# Antibody contacts on a Paenibacillus carrier domain

A glutamate projected from a helix at the heart of this site, placing a negative charge beside a hydrophobic patch of leucine and phenylalanine. It belonged to the target, a carrier domain-containing protein from Paenibacillus, and the binder was an antibody Fv. All structures and outcomes came from computer predictions of the interface, and none was checked by experiment.

Target sequence: MNKFELVQSIISKIMNVPVEKVTLESVKSDFEHWDSLNQLNLVMELEAIFNVSIPIDEIANIDSVESILHILNSIHN

Starting Fv: VH: QVQLVQSGAEVKKPGASVKVSCKAFGYNFGDYYIHWVRQAPGQGLEWVGWIYPETGLTKYAQKFQGRVTMTRDTSISTAYMELSRLRSDDTAVYYCARRQLGKPPRYLDVWGQGTMVTVSS VL: DIQMTQSPSSVSASVGDRVTIACRASQDISNKLNWYQQRPGKAPQLLIYAASNLQSGVPSRFSGSGSGTDFTLTINSLQPEDFATYYCQQYDDLPLTFGGGTKLEIK

A model of the two together, with the target as the first chain:
């Protein structure tokens, strides 16, 4: 699975939506359940699945599928 | 430095197809969208669509749906746009341009030099 | 589709002049508007993003303003290299759409 497919699966599980509802263009406001608690659950799952530590100043920048992919790409440099 | 280098000019007859290439240098090709924008002689800019090279996912302007195919080869950092069933009004310069992933603002920060496609009988 | 209307379609000006170019969207696009400069025979280049932010390397004589439906690009103290065509472009919704362009010519 590529990075997008993994991110897609994680958001689907945490936000309780069908995986096909998560697209490259998806933003936080598209998901009813994307609240502060699930923001933290999302970060924890991303760190576990990708085996990374997301810098704390980047956590606030997570507001879309694109922002997550950007952060993951920058960590893998 | 960061640049996009496109294939050379093409002259085609109506009904033919054209495939334009766009090779990326100086950045991680998989991490940026590639947009295609065309400009008919003496006219403005018209969006054709985008490809996200890491996945190969595409989106096309409705006007081109069914005639355009965007692909990529990540091993050589190259995106392609193929336009079929060419008509004379497809005569234009075709540009590739990249867009950074992430939150707004969204803009096309690096453009290829353009590829002239001329469709004439 | 969001229609972008630029005015004027062309303007004649002298070096040192101040020029203002207008762009109007057919619906509220917040600040989701970019400006590009295109010199003859060249690809467009990003000038301003998100209505008012200068791209790196763009001279401070360029400025952008506006939100909602009405936007302006202003060039203070025109230089010879500023004679080009300018395009606005919205990114609020797909398809991305551009204004018809404003050609800035030397008087």
């Amino acid at each position: 699975m590529n990075k997008f497919e993994l991110v897609q699966s994680i958001i689907s599980k945490i936000m309780n939506v069908p995986v096909e509802k998560v697209t490259l263009e998806s933003v936080k406001s598209d998901f009813e359940h994307w609240d502060s608690l699930n923001q933290l659950n999302l970060v924890m799952e991303l760190e576990a699945i990708f085996n990374v530590s997301i810098p704390i100043d980047e956590i606030a920048n997570i507001d879309s599928v694109e922002s997550i992919l950007h952060i993951l790409n920058s960590i893998h440099n | 430095q960061v640049q996009l280098v496109q294939s050379g000019a093409e002259v085609k007859k109506p009904g033919a197809s054209v495939k334009v290439s766009c090779k990326a240098f100086g950045y991680n090709f998989g991490d940026y969208y590639i947009h295609w924008v065309r400009q008919a002689p003496g006219q403005g800019l018209e969006w054709v669509g985008w490809i996200y090279p890491e996945t190969g996912l595409t989106k096309y302007a409705q006007k081109f749906q069914g005639r355009v195919t965007m692909t990529r080869d990540t091993s050589i950092s190259t995106a392609y746009m193929e336009l079929s069933r060419l008509r004379s009004d497809d005569t234009a310069v075709y540009y590739c341009a990249r867009r950074q992933l992430g939150k707004p603002p969204r803009y096309l920060d690096v453009w290829g030099q353009g590829t002239m496609v001329t469709v004439s009988s | 589709d969001i229609q972008m209307t630029q005015s004027p379609s062309s303007v004649s000006a002298s070096v040192g002049d101040r020029v203002t170019i207008a762009c109007r969207a057919s619906q509220d696009i917040s600040n989701k508007l970019n400006w590009y400069q295109q010199r003859p025979g060249k690809a467009p280049q990003l000038l301003i993003y998100a209505a008012s932010n200068l791209q790196s390397g763009v001279p401070s004589r360029f400025s952008g303003s506006g939100s909602g439906t009405d936007f302006t690009l202003t060039i203070n103290s025109l230089q010879p290299e500023d004679f080009a065509t300018y395009y606005c472009q919205q990114y609020d919704d797909l398809p991305l759409t551009f204004g018809g362009g404003t050609k800035l010519e030397i008087k």

Numbering ran sequentially along each chain and followed no antibody convention. Each variant carried one replacement and was compared with the baseline, meaning the best design up to that point.

In the starting model, the helical glutamate, target Glu66, was met by heavy-chain Tyr33 and the CDR-H3 loop. CDR-H2 covered target Phe4 and Leu24 and reached target Glu25, while heavy-chain Asp31 in CDR-H1 rested against target Asn73.

## The target's Glu66 and Glu25

Heavy-chain p.Arg99Lys, in CDR-H3, ranked about level with the baseline. The arginine had formed a salt bridge with target Glu66, whereas the lysine hardly reached that residue. Lysine preserved the positive charge, and heavy-chain Arg106 also paired with Glu66, which may explain why the lost bridge was tolerated. Arg99 was retained.

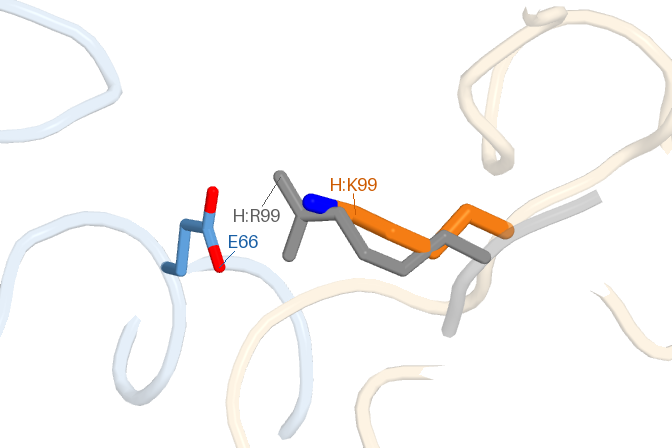
Heavy-chain p.Arg99Lys is shown beside target Glu66, with the old side chain in gray, the new one in orange and the target in blue. Dashes in these pictures mark polar contacts in a single prediction; the text goes by what most predictions agree on, which may be fewer bonds.

In CDR-H2, heavy-chain p.Lys59Glu was predicted to weaken binding. Lys59 had made a salt bridge with target Glu25, and the variant could not be placed reliably on the target. The likely cause was the charge reversal, which would have set one carboxylate against another where opposite charges had attracted. The lysine stayed.

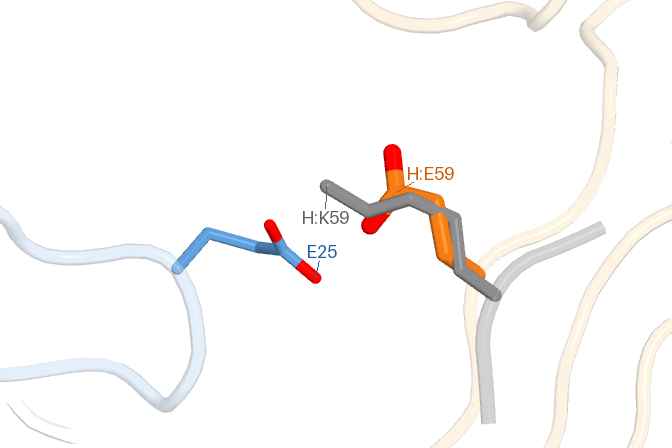
Heavy-chain p.Lys59Glu is shown with target Glu25.

The CDR-H1 replacement heavy-chain p.Tyr33Leu left the ranking essentially unchanged and was not adopted. Tyrosine had lain against target Leu24 and Glu66 and hydrogen-bonded to the latter, while leucine only grazed Leu24. Elsewhere, heavy-chain Leu101 lost its contact with target Leu69, and heavy-chain Lys103 gained a salt bridge with target Asp63. That new pairing may have offset the losses, so the even result did not show that the tyrosine was idle.

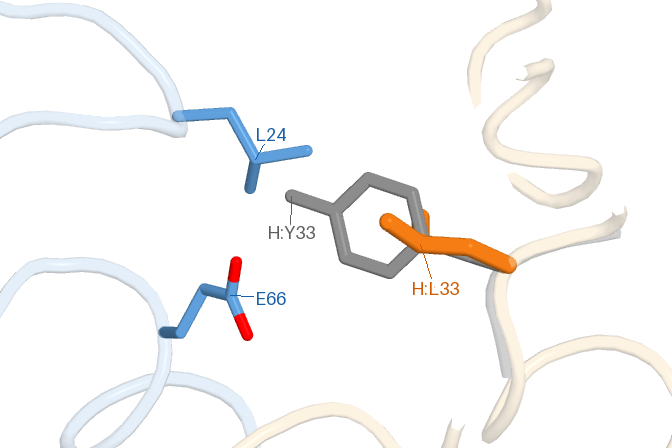
Heavy-chain p.Tyr33Leu is shown with target Leu24 and Glu66.

## CDR-H2 and the patch around target Leu24

The variant with heavy-chain p.Tyr52Phe ranked lower than the baseline and was set aside. The tyrosine had rested on target Leu24 and Leu69, but with phenylalanine the modelled complex was uncertain. Because the side chains differ only by a hydroxyl, the result suggested a role for that group, although no hydrogen bond from it to the target was seen.

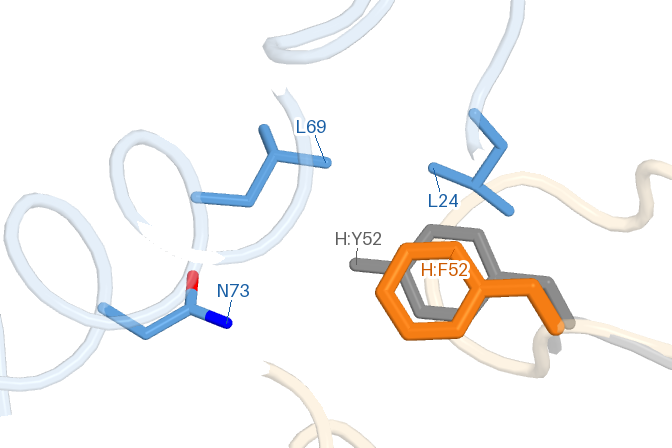
Heavy-chain p.Tyr52Phe is shown with target Leu24, Leu69 and Asn73.

Heavy-chain p.Thr55Asn made no appreciable difference to predicted binding. Threonine and asparagine both sat against target Phe4, so one small polar side chain appeared able to stand in for another beside the aromatic ring. The baseline kept Thr55.

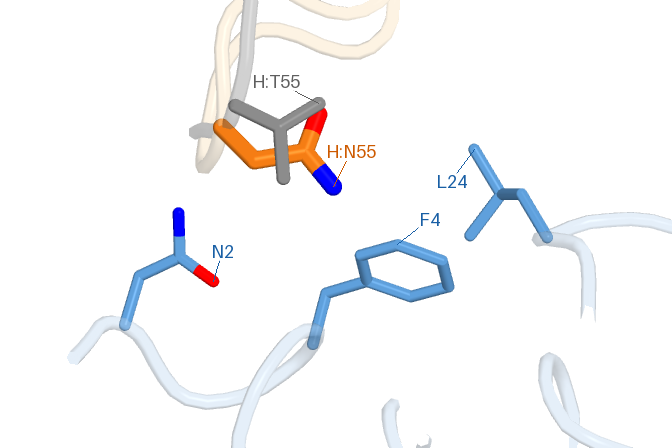
Heavy-chain p.Thr55Asn is shown with target Asn2, Phe4 and Leu24.

With heavy-chain p.Tyr52Leu, the Fv was predicted to bind worse. No dependable arrangement emerged to show what became of the tyrosine's contacts with target Leu24 and Leu69. Leucine is ordinarily a good partner for other leucines, so hydrophobicity alone seemed insufficient here, and the reach, flat ring or polar tip of tyrosine probably mattered. Tyr52 remained.

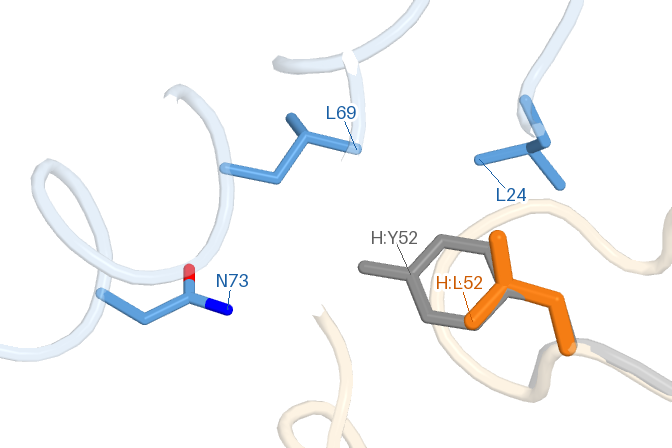
Heavy-chain p.Tyr52Leu is laid onto the earlier design's pose, with target Leu24, Leu69 and Asn73.

Heavy-chain p.Leu57Gln ranked far higher and became the baseline. Leucine had touched both target Phe4 and Leu24, while glutamine kept only the contact with Leu24, so the contacts did not explain the large gain. One possibility was that the position lay partly in solvent, where glutamine could lean its methylene groups on the target and turn its amide toward water.

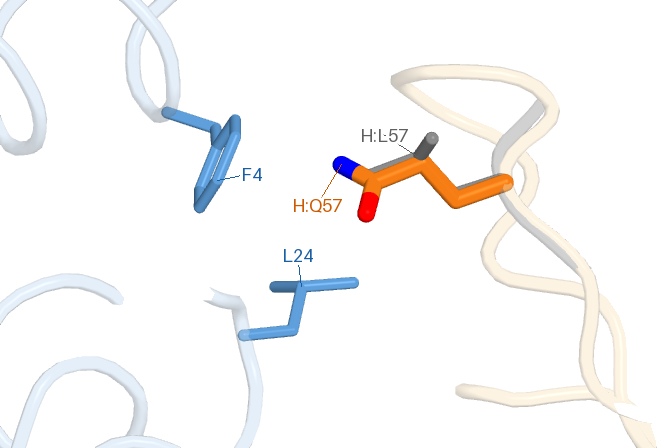
Heavy-chain p.Leu57Gln is shown with target Phe4 and Leu24.

## CDR-H3 against the target helix

On the baseline carrying heavy-chain Gln57, heavy-chain p.Gly102Arg was predicted to bind far worse. Gly102 had hydrogen-bonded through its backbone to target Glu66, and the arginine variant gave no trustworthy model of the complex. A positive charge near a glutamate can look attractive, but glycine permits close approaches and backbone angles that other residues resist. The bulky side chain may have disturbed the loop, and the replacement was dropped.

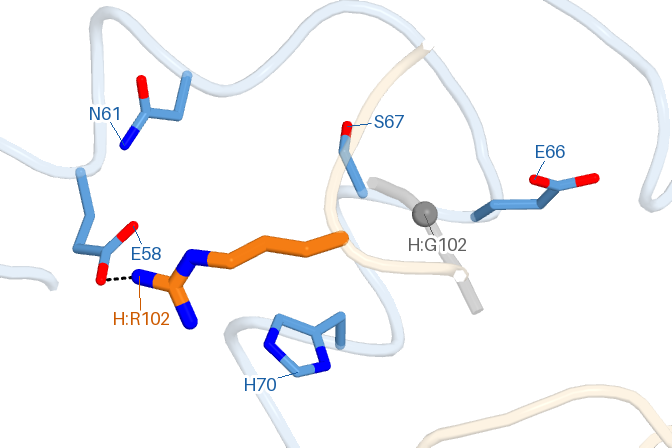
Heavy-chain p.Gly102Arg is shown with target Glu58, Asn61, Glu66, Ser67 and His70.

At the neighboring position, heavy-chain p.Leu101Val ranked far lower. Leucine had fitted against target Glu66 and Leu69, whereas the placement of the valine variant was unresolved. Valine is shorter and branches next to the backbone, so it may have fallen short of the helix or crowded its own loop despite being similarly hydrophobic. Leu101 was kept.

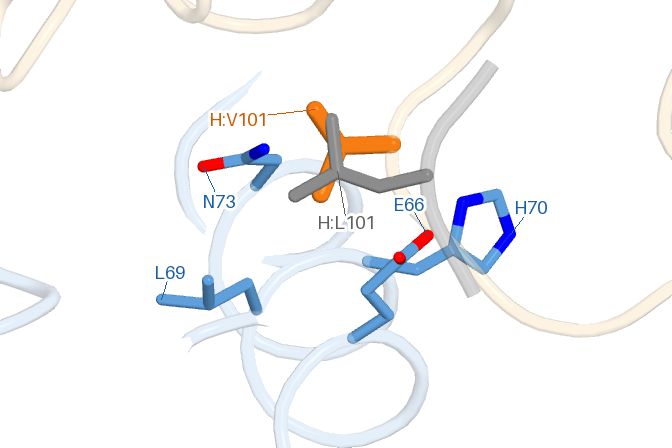
Heavy-chain p.Leu101Val is shown with target Glu66, Leu69, His70 and Asn73.

## The target loop at Leu24 and Glu25

Heavy-chain p.Tyr52Phe, now made alongside Gln57, was again predicted to weaken binding and was not kept. This time the complex could be interpreted: phenylalanine lay on target Leu24, just as tyrosine did in this baseline, but heavy-chain Glu54 lost its contact with target Asn2. The hydroxyl may therefore have helped indirectly, perhaps by positioning the rest of CDR-H2.

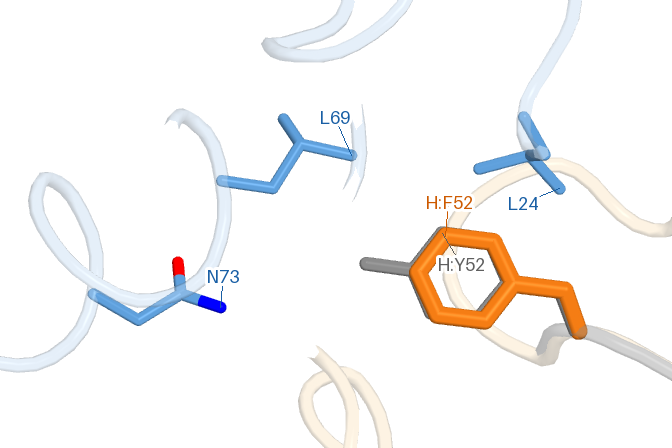
Heavy-chain p.Tyr52Phe is shown among target Leu24, Leu69 and Asn73.

The heavy-chain p.Tyr33Val variant ranked lower, leaving the baseline as it was. Valine only brushed target Leu24 and gave up the tyrosine's packing and hydrogen bond with target Glu66. Its surroundings also shifted: heavy-chain Tyr52 met target Phe4, heavy-chain Leu101 met target Leu24, and heavy-chain Gln57 traded its packing on Leu24 for a hydrogen bond to that residue's backbone. Heavy-chain Glu54 lost its hydrogen bond to the backbone of target Lys3.

These adjustments apparently did not make up for the missing tyrosine. Leucine may have been tolerated here because it was larger or came with a new salt bridge, though the two replacements were made on different baselines.

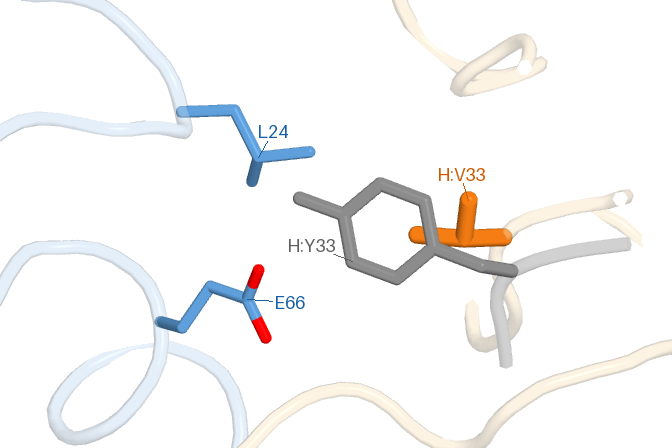
Heavy-chain p.Tyr33Val is shown with target Leu24 and Glu66.

In CDR-L3, light-chain p.Leu94Tyr was predicted to strengthen binding and was carried forward. Both leucine and tyrosine made only glancing contact with target Glu25, and the contact gained lay elsewhere, between heavy-chain Lys103 and target Asp63. A ring with a polar tip may have suited the neighborhood of a carboxylate or subtly repositioned CDR-H3, but the direct contacts left the cause open.

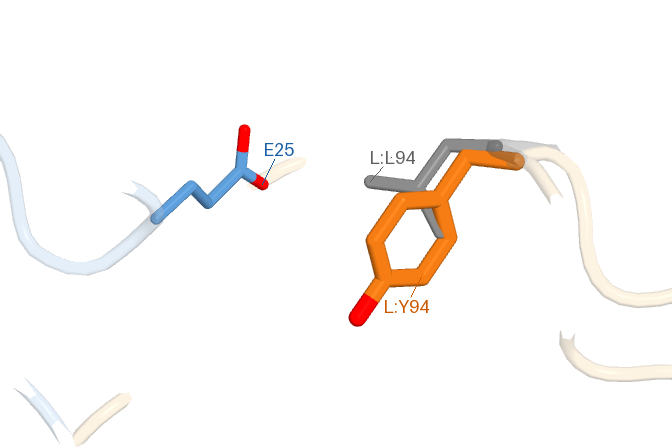
Light-chain p.Leu94Tyr is shown with target Glu25.

## The hydrophobic patch and the adjoining helix

Against the baseline holding heavy-chain Gln57 and light-chain Tyr94, heavy-chain p.Thr55Val ranked lower and was discarded. Valine sat against target Phe4 as threonine had, and heavy-chain Tyr52 gained contact with target Leu69, so lost packing was not the evident cause. Valine has nearly the shape of threonine, with a methyl in place of the hydroxyl. Taken with the neutral result for asparagine, this suggested a preference for a polar group at position 55.

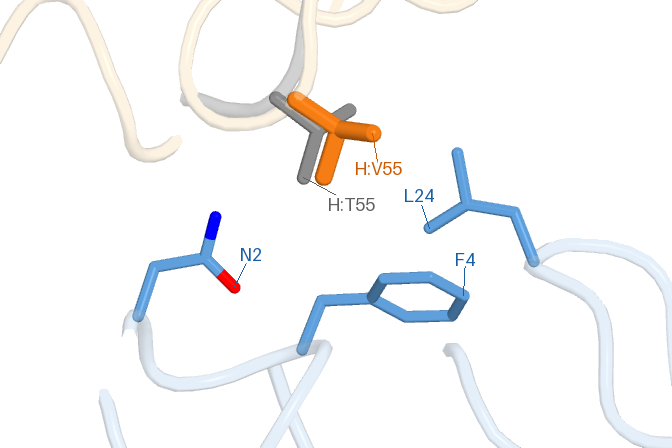
Heavy-chain p.Thr55Val is shown with target Asn2, Phe4 and Leu24.

The Fv with heavy-chain p.Leu101Asn was predicted to bind worse. Leucine had rested on target Leu69, while asparagine merely skimmed target Glu66 and His70. Heavy-chain Asp31 and Glu54 lost their packing against target Asn73 and Lys3, respectively. Target Glu25 changed partners, giving up heavy-chain Lys59 for salt bridges with heavy-chain Arg99 and Arg106 and a hydrogen bond with light-chain Tyr94.

The new polar contacts did not rescue the variant, and leucine stayed. Together with the valine result, this implied that position 101 needed both the length and the nonpolar surface of leucine to seat the loop on the helix.

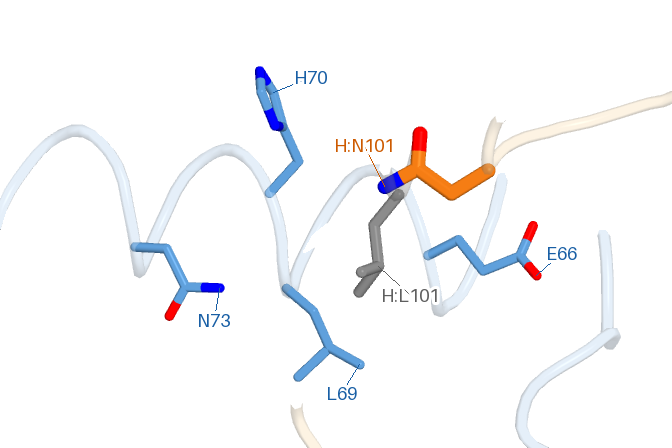
Heavy-chain p.Leu101Asn is shown with target Glu66, Leu69, His70 and Asn73.

Heavy-chain p.Tyr52Ile ranked far lower than the baseline. Tyrosine had covered target Leu24, and with isoleucine the Fv found no well-defined position on the target. Isoleucine lacks both ring and hydroxyl, and its branch near the backbone may have been a further burden. Tyrosine was retained, having outranked phenylalanine, leucine and isoleucine.

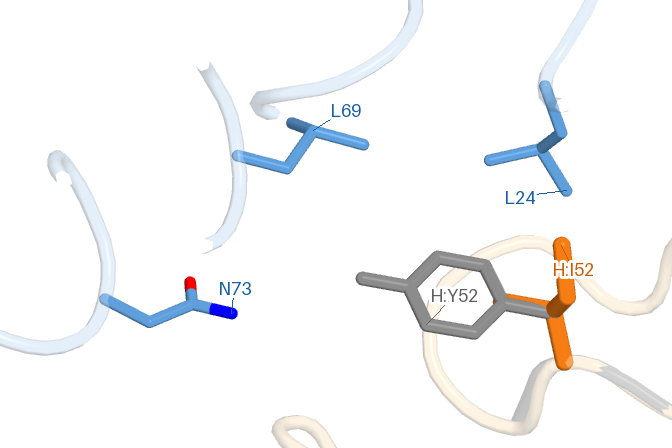
Heavy-chain p.Tyr52Ile is laid onto the earlier design's pose, with target Leu24, Leu69 and Asn73.

## The target's His70 and Asn73

In CDR-H3, heavy-chain p.Gly102Gln was predicted to weaken binding and was not taken up. Glutamine lay against target His70, but the backbone hydrogen bond that glycine had made to target Glu66 was gone. Heavy-chain Leu101 gained contact with His70 as heavy-chain Gln100 lost it, and light-chain Tyr94 formed a hydrogen bond with target Glu25. As with arginine, adding a side chain seemed to disrupt a backbone fit that was worth more than anything gained.

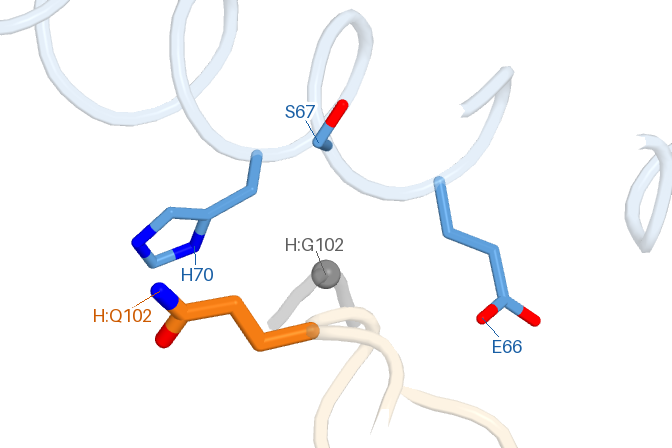
Heavy-chain p.Gly102Gln is shown with target Glu66, Ser67 and His70.

In CDR-H1, heavy-chain p.Gly30Phe ranked higher and joined the baseline. Glycine had made no consistent contact with the target, whereas Phe30 hydrogen-bonded through its backbone to target Asn73. Target His70 also gained a hydrogen bond from heavy-chain Asp31 and packing from heavy-chain Leu101. Since the new bond at position 30 came from the main chain, the ring probably acted indirectly, perhaps by steadying the loop in a shape that matched the helix.

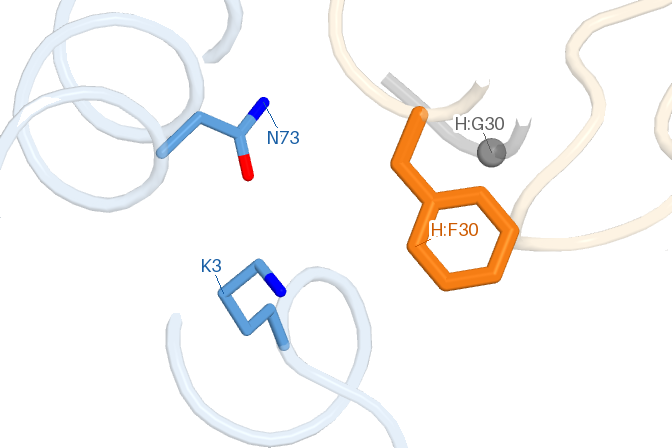
Heavy-chain p.Gly30Phe is shown with target Lys3 and Asn73.

## The interface as a whole

The best design combined heavy-chain p.Gly30Phe and p.Leu57Gln with light-chain p.Leu94Tyr. It ranked far higher than the starting Fv, and its interface was modelled with confidence.

Final Fv: VH: QVQLVQSGAEVKKPGASVKVSCKAFGYNFFDYYIHWVRQAPGQGLEWVGWIYPETGQTKYAQKFQGRVTMTRDTSISTAYMELSRLRSDDTAVYYCARRQLGKPPRYLDVWGQGTMVTVSS VL: DIQMTQSPSSVSASVGDRVTIACRASQDISNKLNWYQQRPGKAPQLLIYAASNLQSGVPSRFSGSGSGTDFTLTINSLQPEDFATYYCQQYDDYPLTFGGGTKLEIK

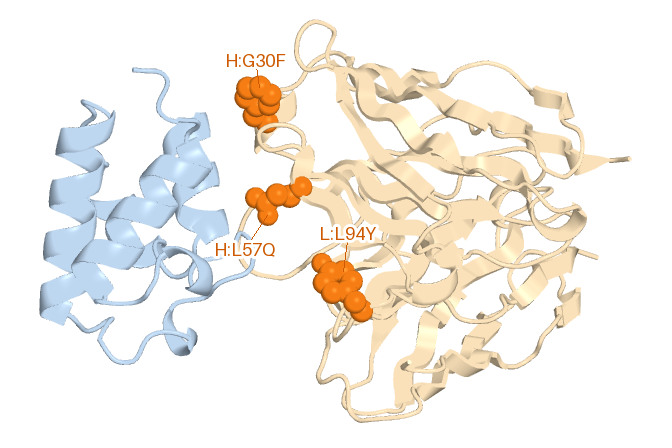
The whole final complex is shown with the target in pale blue, the binder in pale orange and the side chains that differ from the start as orange spheres.

The predictions favored a binder that met the target's acidic residues with positive charges and hydrogen-bond donors. Target Glu66 was held by heavy-chain Arg99, Arg106, Tyr33 and the backbone of Gly102, while target Glu25 paired with heavy-chain Lys59 and target Asp63 with heavy-chain Lys103. Along the helix, the preferred heavy-chain residues were leucine at 101 to reach target Leu69, glycine at 102 for a close backbone approach, and phenylalanine at 30, with Asp31 engaging target His70 and Asn73.

Over target Leu24 and Phe4, the favored arrangement was an aromatic center with a polar border. Heavy-chain Tyr33, Trp50 and Tyr52 supplied the rings, bordered by glutamine at 57, a small polar residue at 55, and Glu54 paired with target Lys3. Tyrosine was preferred to leucine at light-chain position 94.

In the heavy chain, the predictions argued against a negative charge at 59, a long side chain at 102, a shorter or polar residue at 101, valine at 33 or 55, and a purely hydrophobic substitute for Tyr52. They gave no steady reward for extra contacts, and new ones that came at the expense of the fit of heavy-chain Leu101 and Gly102 on the helix were a poor trade.